The starting design was a 65-residue minibinder set against a cyclase/dehydrase from Chthoniobacter, held by two helices and a short strand.

Target sequence: MNLDSQYSFKSVGASIVVSARVEEVYTHWVHVEEFPHFMGAVREIRNMEDNRFYWRVERHGKEYESELQIVLRIPNRRMAWRTISGAESSGVVGFDPLAGDKTRVSFKMKYVPGAGWEDAEELLKRVTARLENFKTYVESISALKSEARK

Starting binder: MKYPFSFEDLEVLKMALTPDTSDPEIVETFDRILDSDLSIEEKVEEIKEYFKKFFGSDDVEIIRR

The predicted pose of the binder on its target:
């Protein structure tokens, strides 16, 4: 029996198509000051030195804090992270260009059940809703930029 | 190096292929690197080079603590 089989992580994943070019979509995602516009219940998020960032969220009347480390960055294509402190998780967001100036945004996250995370079905619903909010946010900005240029 | 890469770092790097892993060859290539006799640091370097080829970009940054 190896250690990997004894420490079962759960994973959730979802994807969505955003009607904007991959460079624009990636830029909005990695600009962490924009997260409260599409990540409800985020009380604070900020960049820290050394490729880290800090989150503080509220769920069901409780506050949760996490410090995360960026592990992989491929501009316009991938960003991955893992927890340094707080509820243990790791994940990746992927950006894949599609025809017609569209982008597939894929989110996948691995987490330890019960360690500050809810069950898989509730987490999947929250992730999906976050992606849909992100899509709406980015597309509304893209539409305003198009109108302003006319 | 004060903070060498860990097995958890390799798992995160594997997840980065997830959106594109419908291709069995991609998954097999990554798993072959992970299952090799290479040190963790050597595995990370192999993965970095694979990412560069896969995405067609030299802008691949794998970050350690």
């Amino acid at each position: 029996m190896n250690l990997d089989s004894q420490y079962s992580f759960k994973s959730v994943g979802a994807s969505i198509v955003v009607s904007a070019r991959v460079e624009e979509v990636y830029t909005h995602w990695v600009h962490v000051e924009e997260f409260p516009h599409f990540m409800g219940a985020v009380r604070e998020i900020r960049n820290m030195e050394d490729n880290r960032f800090y989150w503080r969220v509220e769920r069901h009347g409780k506050e949760y804090e996490s410090e995360l480390q960026i592990v992989l960055r491929i501009p316009n294509r991938r960003m991955a992270w893992r927890t340094i402190s707080g509820a243990e998780s790791s994940g990746v967001v992927g950006f894949d260009p599609l025809a017609g100036d569209k982008t597939r945004v894929s989110f996948k996250m691995k987490y330890v059940p019960g360690a500050g995370w809810e069950d898989a079905e509730e987490l999947l619903k929250r992730v999906t809703a976050r992606l849909e909010n992100f899509k709406t946010y980015v597309e509304s900005i893209s539409a305003l930029k198009s109108e302003a240029r006319k | 190096m004060k903070y060498p890469f860990s097995f958890e770092d390799l798992e995160v790097l594997k997840m980065a292929l997830t959106p594109d892993t419908s291709d069995p060859e991609i998954v097999e290539t990554f798993d072959r690197i992970l299952d090799s006799d290479l040190s963790i640091e050597e595995k990370v370097e192999e993965i970095k080079e694979y990412f560069k080829k896969f995405f067609g970009s030299d802008d691949v940054e794998i970050i350690r603590r």

All structures and changes in binding described here were computed, and none was measured.

The binder's first helix lay across the target's strands, with Val12, Leu13 and Met15 against target Val71, Leu72 and Val92, and Glu8 and Asp9 forming salt bridges to target Arg82. From the third helix, Phe51 and Phe55 covered target Ile74. The binder's strand paired with the target's backbone at Val71 and Arg73. Below, mutated residues always belong to the binder, and the partners they touch to the target.

## Step 1: positions 16 and 60

Alanine 16, in the first helix, went to tryptophan, and loop valine 60 to leucine. Ala16 had made a backbone hydrogen bond to Arg78, and Val60 had touched Ile74. When the pair was modeled, the complex was destabilized. Leu60 kept its contact. Trp16 reached Val71, Leu72 and Ala80, but the Arg78 bond vanished and binder Leu13 left Leu72, suggesting that the ring displaced existing packing.

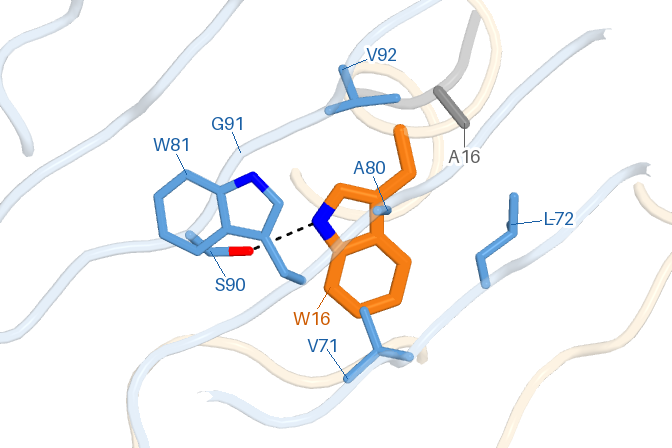
Alanine 16 to tryptophan near Val71, Leu72 and Ala80, with the old side chain gray, the new one orange and target residues blue. Here and below, any dashes link polar atoms that lie close in one sampled model; the text counts only contacts that most of the models share.

## Step 2: positions 7 and 11

In the first helix, phenylalanine 7 became leucine and glutamate 11 became arginine. Phe7 had no steady partner, and Glu11 only grazed Lys110. Predicted binding went down. Neither new residue settled against the target, so the contacts explained little, though arginine near Lys110 may have been repelled.

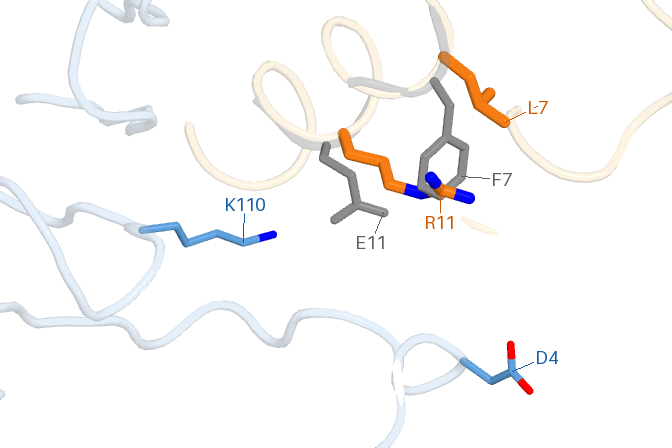
Glutamate 11 to arginine and phenylalanine 7 to leucine, with target Asp4 and Lys110.

## Step 3: positions 51 and 59

Phenylalanine 51, which rested on Leu72 and Ile74, went to glutamate, and loop aspartate 59, on Pro75, to asparagine. The computed verdict was strongly detrimental. Asn59 stayed on Pro75, while Glu51 gained a salt bridge to Arg78 but lost Leu72. A carboxylate probably made a poor cover for this hydrophobic patch.

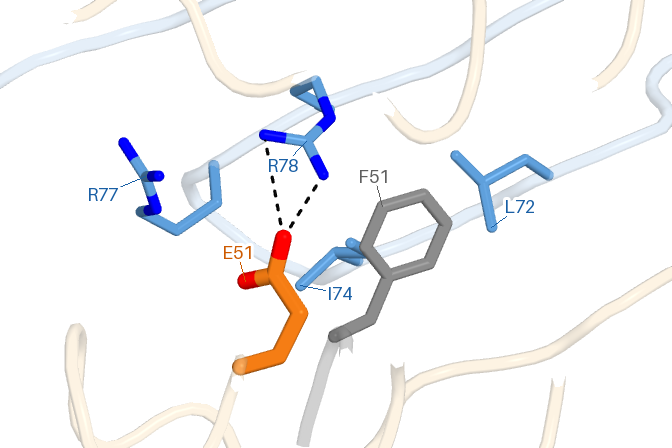
Phenylalanine 51 to glutamate, with target Leu72, Ile74 and Arg78.

## Step 4: positions 16 and 63

Alanine 16 and isoleucine 63 both became tyrosine. Ala16 had bonded to Arg78, while Ile63, in the strand, lay against Asn51, Ile70 and Val71. The model suggested that this greatly hindered recognition of the target. Tyr63 kept the same partners. Tyr16 spread from Val71 to Val92 but lost Arg78, and binder Leu13 again left Leu72, hinting at crowding.

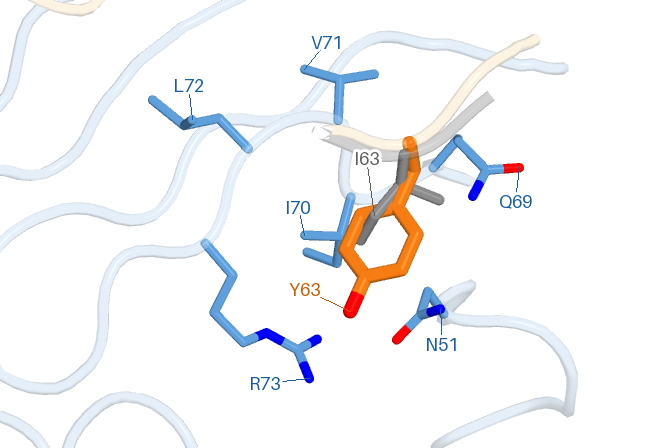
Isoleucine 63 to tyrosine, with target Asn51, Ile70 and Val71.

## Step 5: positions 12 and 19

Valine 12, touching Val71 from the first helix, went to isoleucine, and proline 19, touching Ser106 from the following loop, to threonine. With both present, the binder's hold was predicted to tighten. Ile12 added Arg82 and Ser90, and Thr19 added Val92. These modest changes seemed to fill space while keeping the old partners, though their shares could not be separated. This became the current lead.

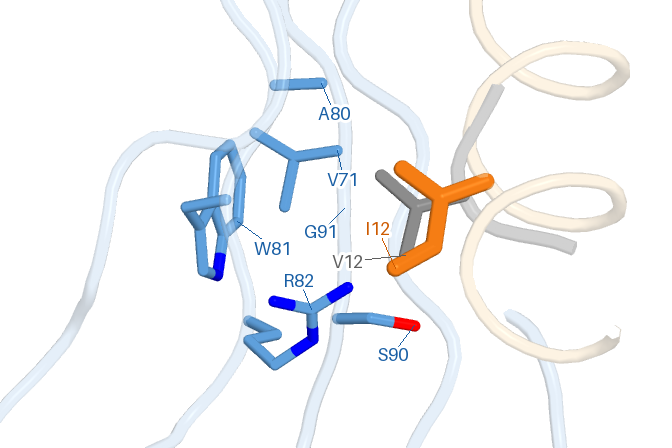
Valine 12 to isoleucine, with target Val71, Arg82 and Ser90.

## Step 6: positions 15, 20 and 55

Methionine 15 went to arginine, loop aspartate 20 to methionine, and phenylalanine 55 to asparagine. Met15 had spanned Gly91, Val92, Lys108 and Lys110, Asp20 sat near Asp96, and Phe55 covered Ile74, Arg77 and Arg78. The modeled complex was destabilized. Met20 found packing around Val92, but Arg15 faced the like-charged Lys110 and Asn55 kept only Ile74, changes that probably outweighed the gain.

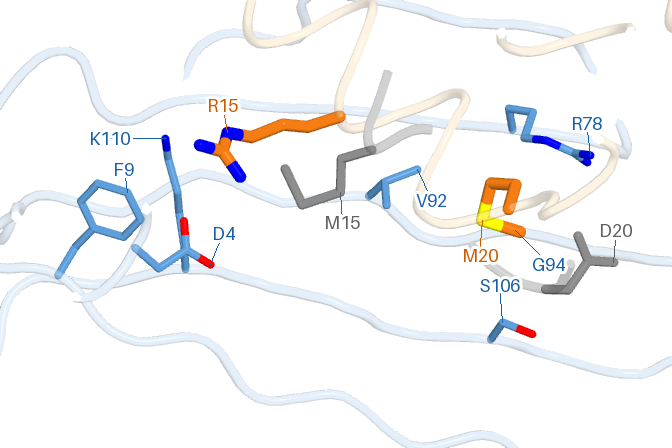
Methionine 15 to arginine and aspartate 20 to methionine, with target Arg78, Val92 and Lys110.

## Step 7: positions 16, 55 and 63

Alanine 16, now also touching Val92, became aspartate. Phenylalanine 55, over Ile74, became arginine, and isoleucine 63, against Ile70, became leucine. Predicted binding fell sharply. The model could not place the binder reliably, so any reason was a guess: perhaps a buried charge at 16, or Arg55 meeting the target's arginines.

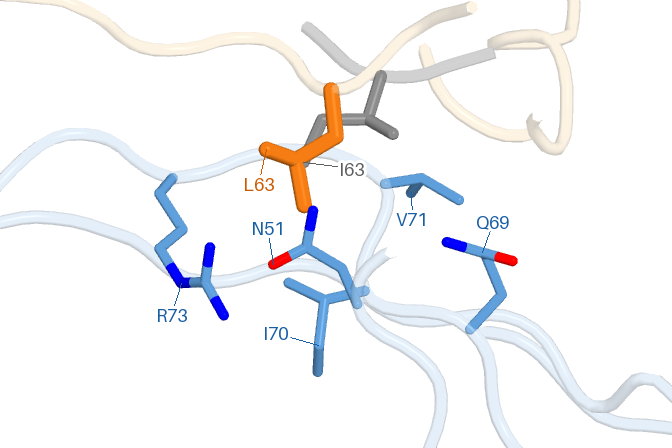
Isoleucine 63 to leucine, with target Asn51, Ile70 and Val71.

## Step 8: positions 55, 61 and 62

Phenylalanine 55 went to glutamine and, in the strand, glutamate 61 to leucine and isoleucine 62 to threonine. Phe55 had covered Ile74, Glu61 held Arg73 by backbone and salt bridge, and Ile62 brushed Val71 and Leu72. The variant was predicted to be highly detrimental. No trustworthy arrangement emerged; removing both the aromatic ring and the acidic partner for Arg73 may have been too much.

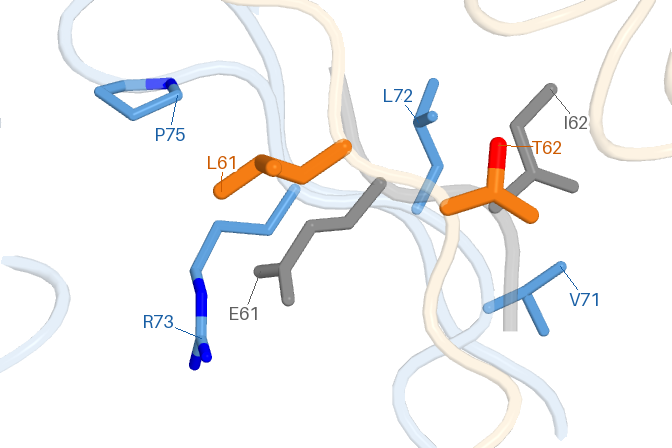
Glutamate 61 to leucine and isoleucine 62 to threonine, with target Val71, Leu72 and Arg73.

## Step 9: positions 13 and 16

Leucine 13, on Leu72, and alanine 16, beside Arg78 and Val92, both became tyrosine. The model suggested poorer recognition. Tyr16 packed widely and kept the Arg78 bond, but Tyr13 lost Leu72 and binder Ile12 lost Val71. The rings apparently took up room that the helix's smaller residues had used well.

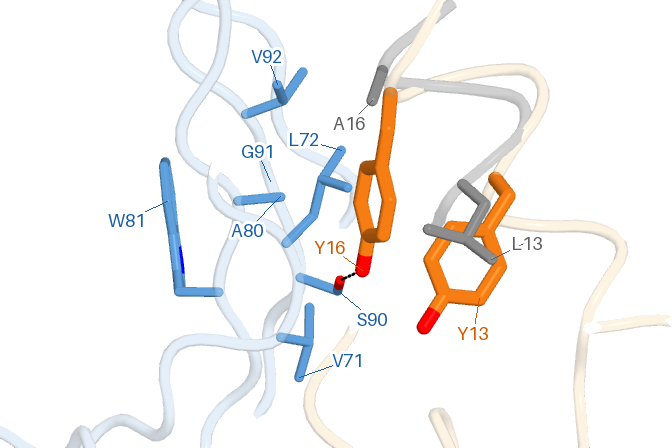
Leucine 13 and alanine 16 to tyrosine, with target Val71, Leu72 and Val92.

## Step 10: positions 55, 63 and 65

Phenylalanine 55 went to isoleucine, isoleucine 63 to threonine, and the terminal arginine 65 to glutamate. The first two had packed around Ile74 and Ile70, respectively, while Arg65 made only glancing contact. The hold was predicted to loosen greatly. Ile55 lost Arg78, and Thr63 retained only its backbone bond to Val71. A new salt bridge from Glu65 to Arg52 apparently could not repay the lost packing.

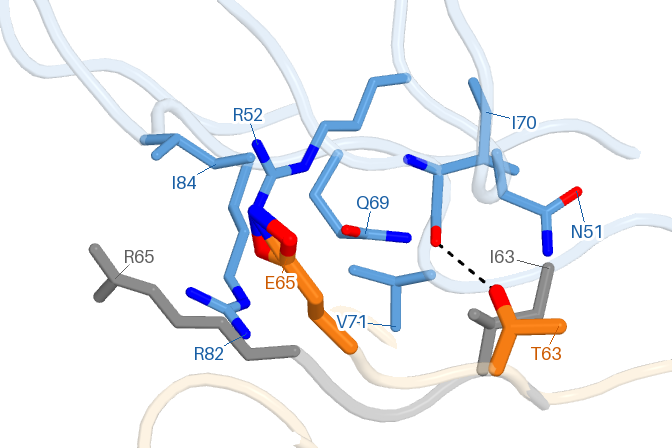
Isoleucine 63 to threonine and arginine 65 to glutamate, with target Arg52, Ile70 and Val71.

## Step 11: positions 16, 19 and 63

Alanine 16 became tryptophan, threonine 19 methionine, and isoleucine 63 leucine. Ala16 and Thr19 had shared Val92, and Ile63 lay against Ile70. In the model, the complex was heavily destabilized. Leu63 kept its partners and the other two reached further, but Trp16 lost the Arg78 bond and binder Ile12 lost Val71 and Ser90. Extra bulk may again have unseated the helix.

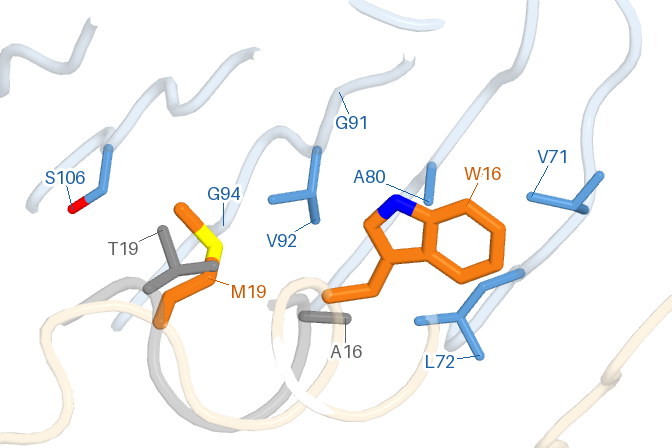
Threonine 19 to methionine and alanine 16 to tryptophan, with target Leu72, Val92 and Ser106.

## Step 12: positions 8, 15 and 55

Glutamate 8, near the like-charged Glu88, went to aspartate. Methionine 15, spanning Val92 to Lys110, went to lysine, and phenylalanine 55, over Ile74 and its neighboring arginines, to valine. Computed binding went down. Asp8 only skimmed Arg82, Lys15 traded packing for a positive charge near Lys110, and Val55 fell short of Arg78. The last two seemed the likelier costs.

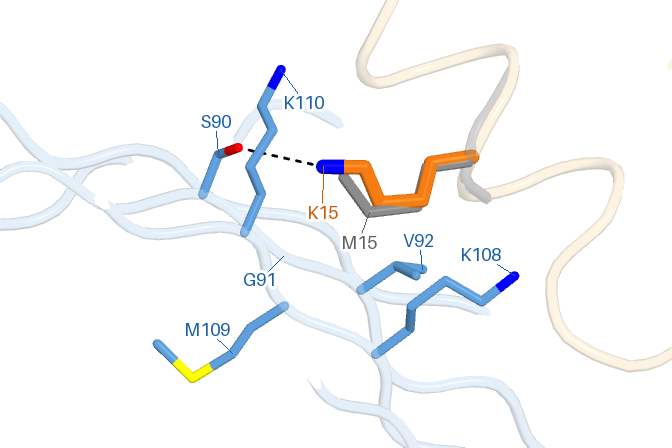
Methionine 15 to lysine, with target Val92, Lys108 and Lys110.

## Step 13: positions 11 and 59

Glutamate 11, at the fringe of Lys110, became tyrosine, and aspartate 59, on Pro75, became glutamate. The predicted effect was inconsequential, and the current lead stayed. Tyr11 leaned on Lys110 and Glu59 kept Pro75, while binder Met15 lost Val92, so small gains and losses may have canceled.

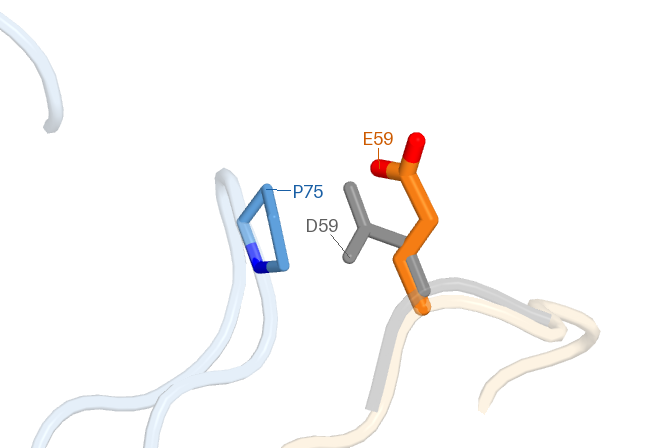
Aspartate 59 to glutamate, with target Pro75.

## Step 14: positions 15, 51 and 59

Methionine 15 went to glutamate, phenylalanine 51 to isoleucine, and aspartate 59 to valine. Their partners had included Val92, Leu72 and Pro75, respectively. The model indicated hindered recognition. Val59 kept Pro75, but Ile51 lost Leu72, and Glu15 exchanged its packing for a salt bridge and backbone bond to Lys108. Even a complementary charge seemed unable to offset the lost hydrophobic contact.

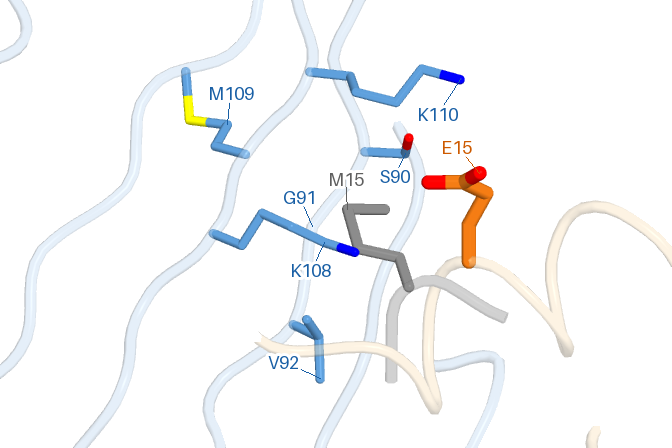
Methionine 15 to glutamate, with target Val92, Lys108 and Lys110.

## Step 15: positions 20, 51 and 59

Aspartate 20, close to Asp96, became glycine. Phenylalanine 51, on Leu72 and Ile74, became methionine, and aspartate 59, on Pro75, asparagine. With these in place, the hold was expected to tighten. Met51 and Asn59 kept the old partners, and binder Thr19 gained a backbone bond to Arg78. Glycine may have relieved charge repulsion and let the loop settle, although it was never tested alone. All three were carried into the current lead.

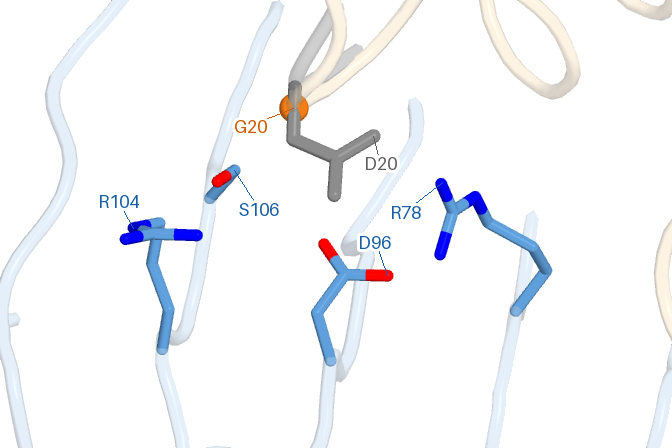
Aspartate 20 to glycine, with target Arg78, Asp96 and Ser106.

## Step 16: positions 15 and 65

Methionine 15, which now also touched Ser90, went to glutamine, and arginine 65, on Gln69, to tryptophan. When this was modeled, the complex lost stability. Trp65 added Ile84, but binder Arg64 lost its backbone bond to Gln69, and Gln15 only grazed Val92 and the lysines. Similar length was probably not enough without methionine's nonpolar character.

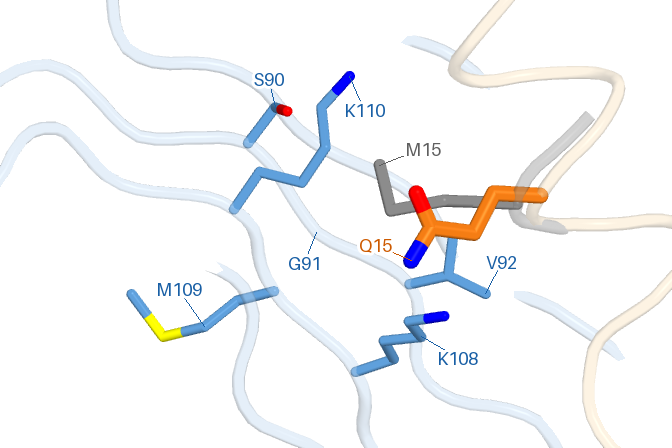
Methionine 15 to glutamine, with target Val92, Lys108 and Lys110.

## Step 17: positions 6, 57 and 59

Loop serines 6 and 57, neither with a steady partner, became threonine, and asparagine 59, on Pro75, returned to aspartate. Predicted binding stayed put, as did the current lead. Thr57 brushed Ile74, Asp59 kept Pro75, and binder Glu11 lost a salt bridge to Lys110. The result suggested that Asn59 had contributed little in step 15.

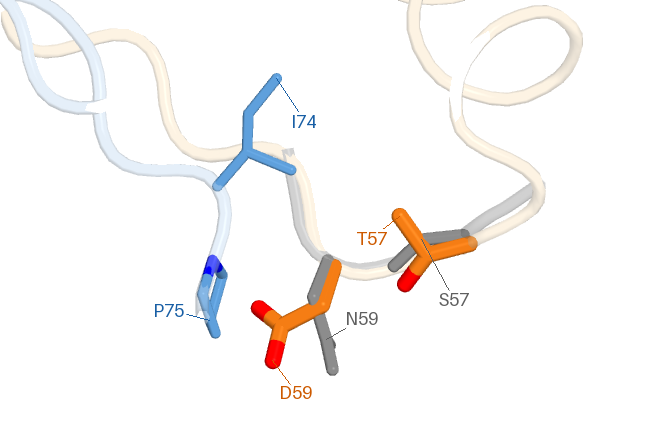
Asparagine 59 to aspartate and serine 57 to threonine, with target Ile74 and Pro75.

## Step 18: positions 8, 55 and 64

Glutamate 8, now paired with Arg82, went to lysine. Phenylalanine 55, over Ile74, went to leucine, and loop arginine 64, backbone-bonded to Gln69, to methionine. The computed verdict was severely detrimental. Lys8 switched to Glu88, Leu55 kept Arg77 and Arg78 but lost Ile74, and Met64 came away from the target. Any of these losses could have contributed.

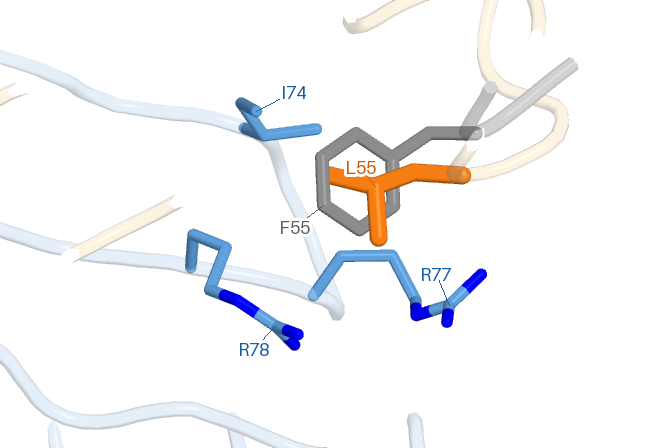
Phenylalanine 55 to leucine, with target Ile74, Arg77 and Arg78.

## The resulting design

The best design was the lead from step 15, carrying Ile12, Thr19, Gly20, Met51 and Asn59. It was predicted to bind far better than the start, with a confidently modeled interface.

Final binder: MKYPFSFEDLEILKMALTTGTSDPEIVETFDRILDSDLSIEEKVEEIKEYMKKFFGSDNVEIIRR

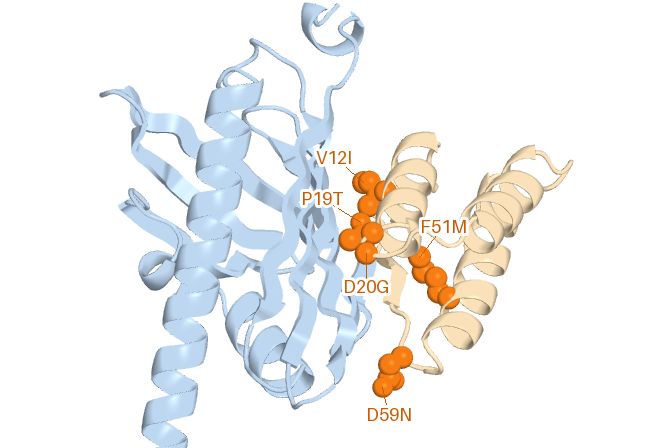
The whole final complex, with the target pale blue, the binder pale orange and side chains that differ from the start as orange spheres.

Since mutations always came in groups, the preferences at single positions remained inferences. The predictions favored closely fitted nonpolar side chains along the first helix: Ile12 on target Val71, Leu13 on Leu72, Met15 across Val92 and the nearby lysines, and a small Ala16. Over target Leu72 and Ile74, they favored methionine or phenylalanine at 51 and phenylalanine at 55. The strand did best with Glu61 facing target Arg73 and Ile63 against Ile70 and Val71.

Around that core, the predictions favored acidic residues at 8 and 9 for target Arg82, and Thr19 followed by Gly20 near target Asp96, while position 59 tolerated aspartate, asparagine or glutamate. They argued against bulky rings at 16, polar or charged residues at 15, replacing Phe55, and giving up hydrophobic packing to gain a salt bridge.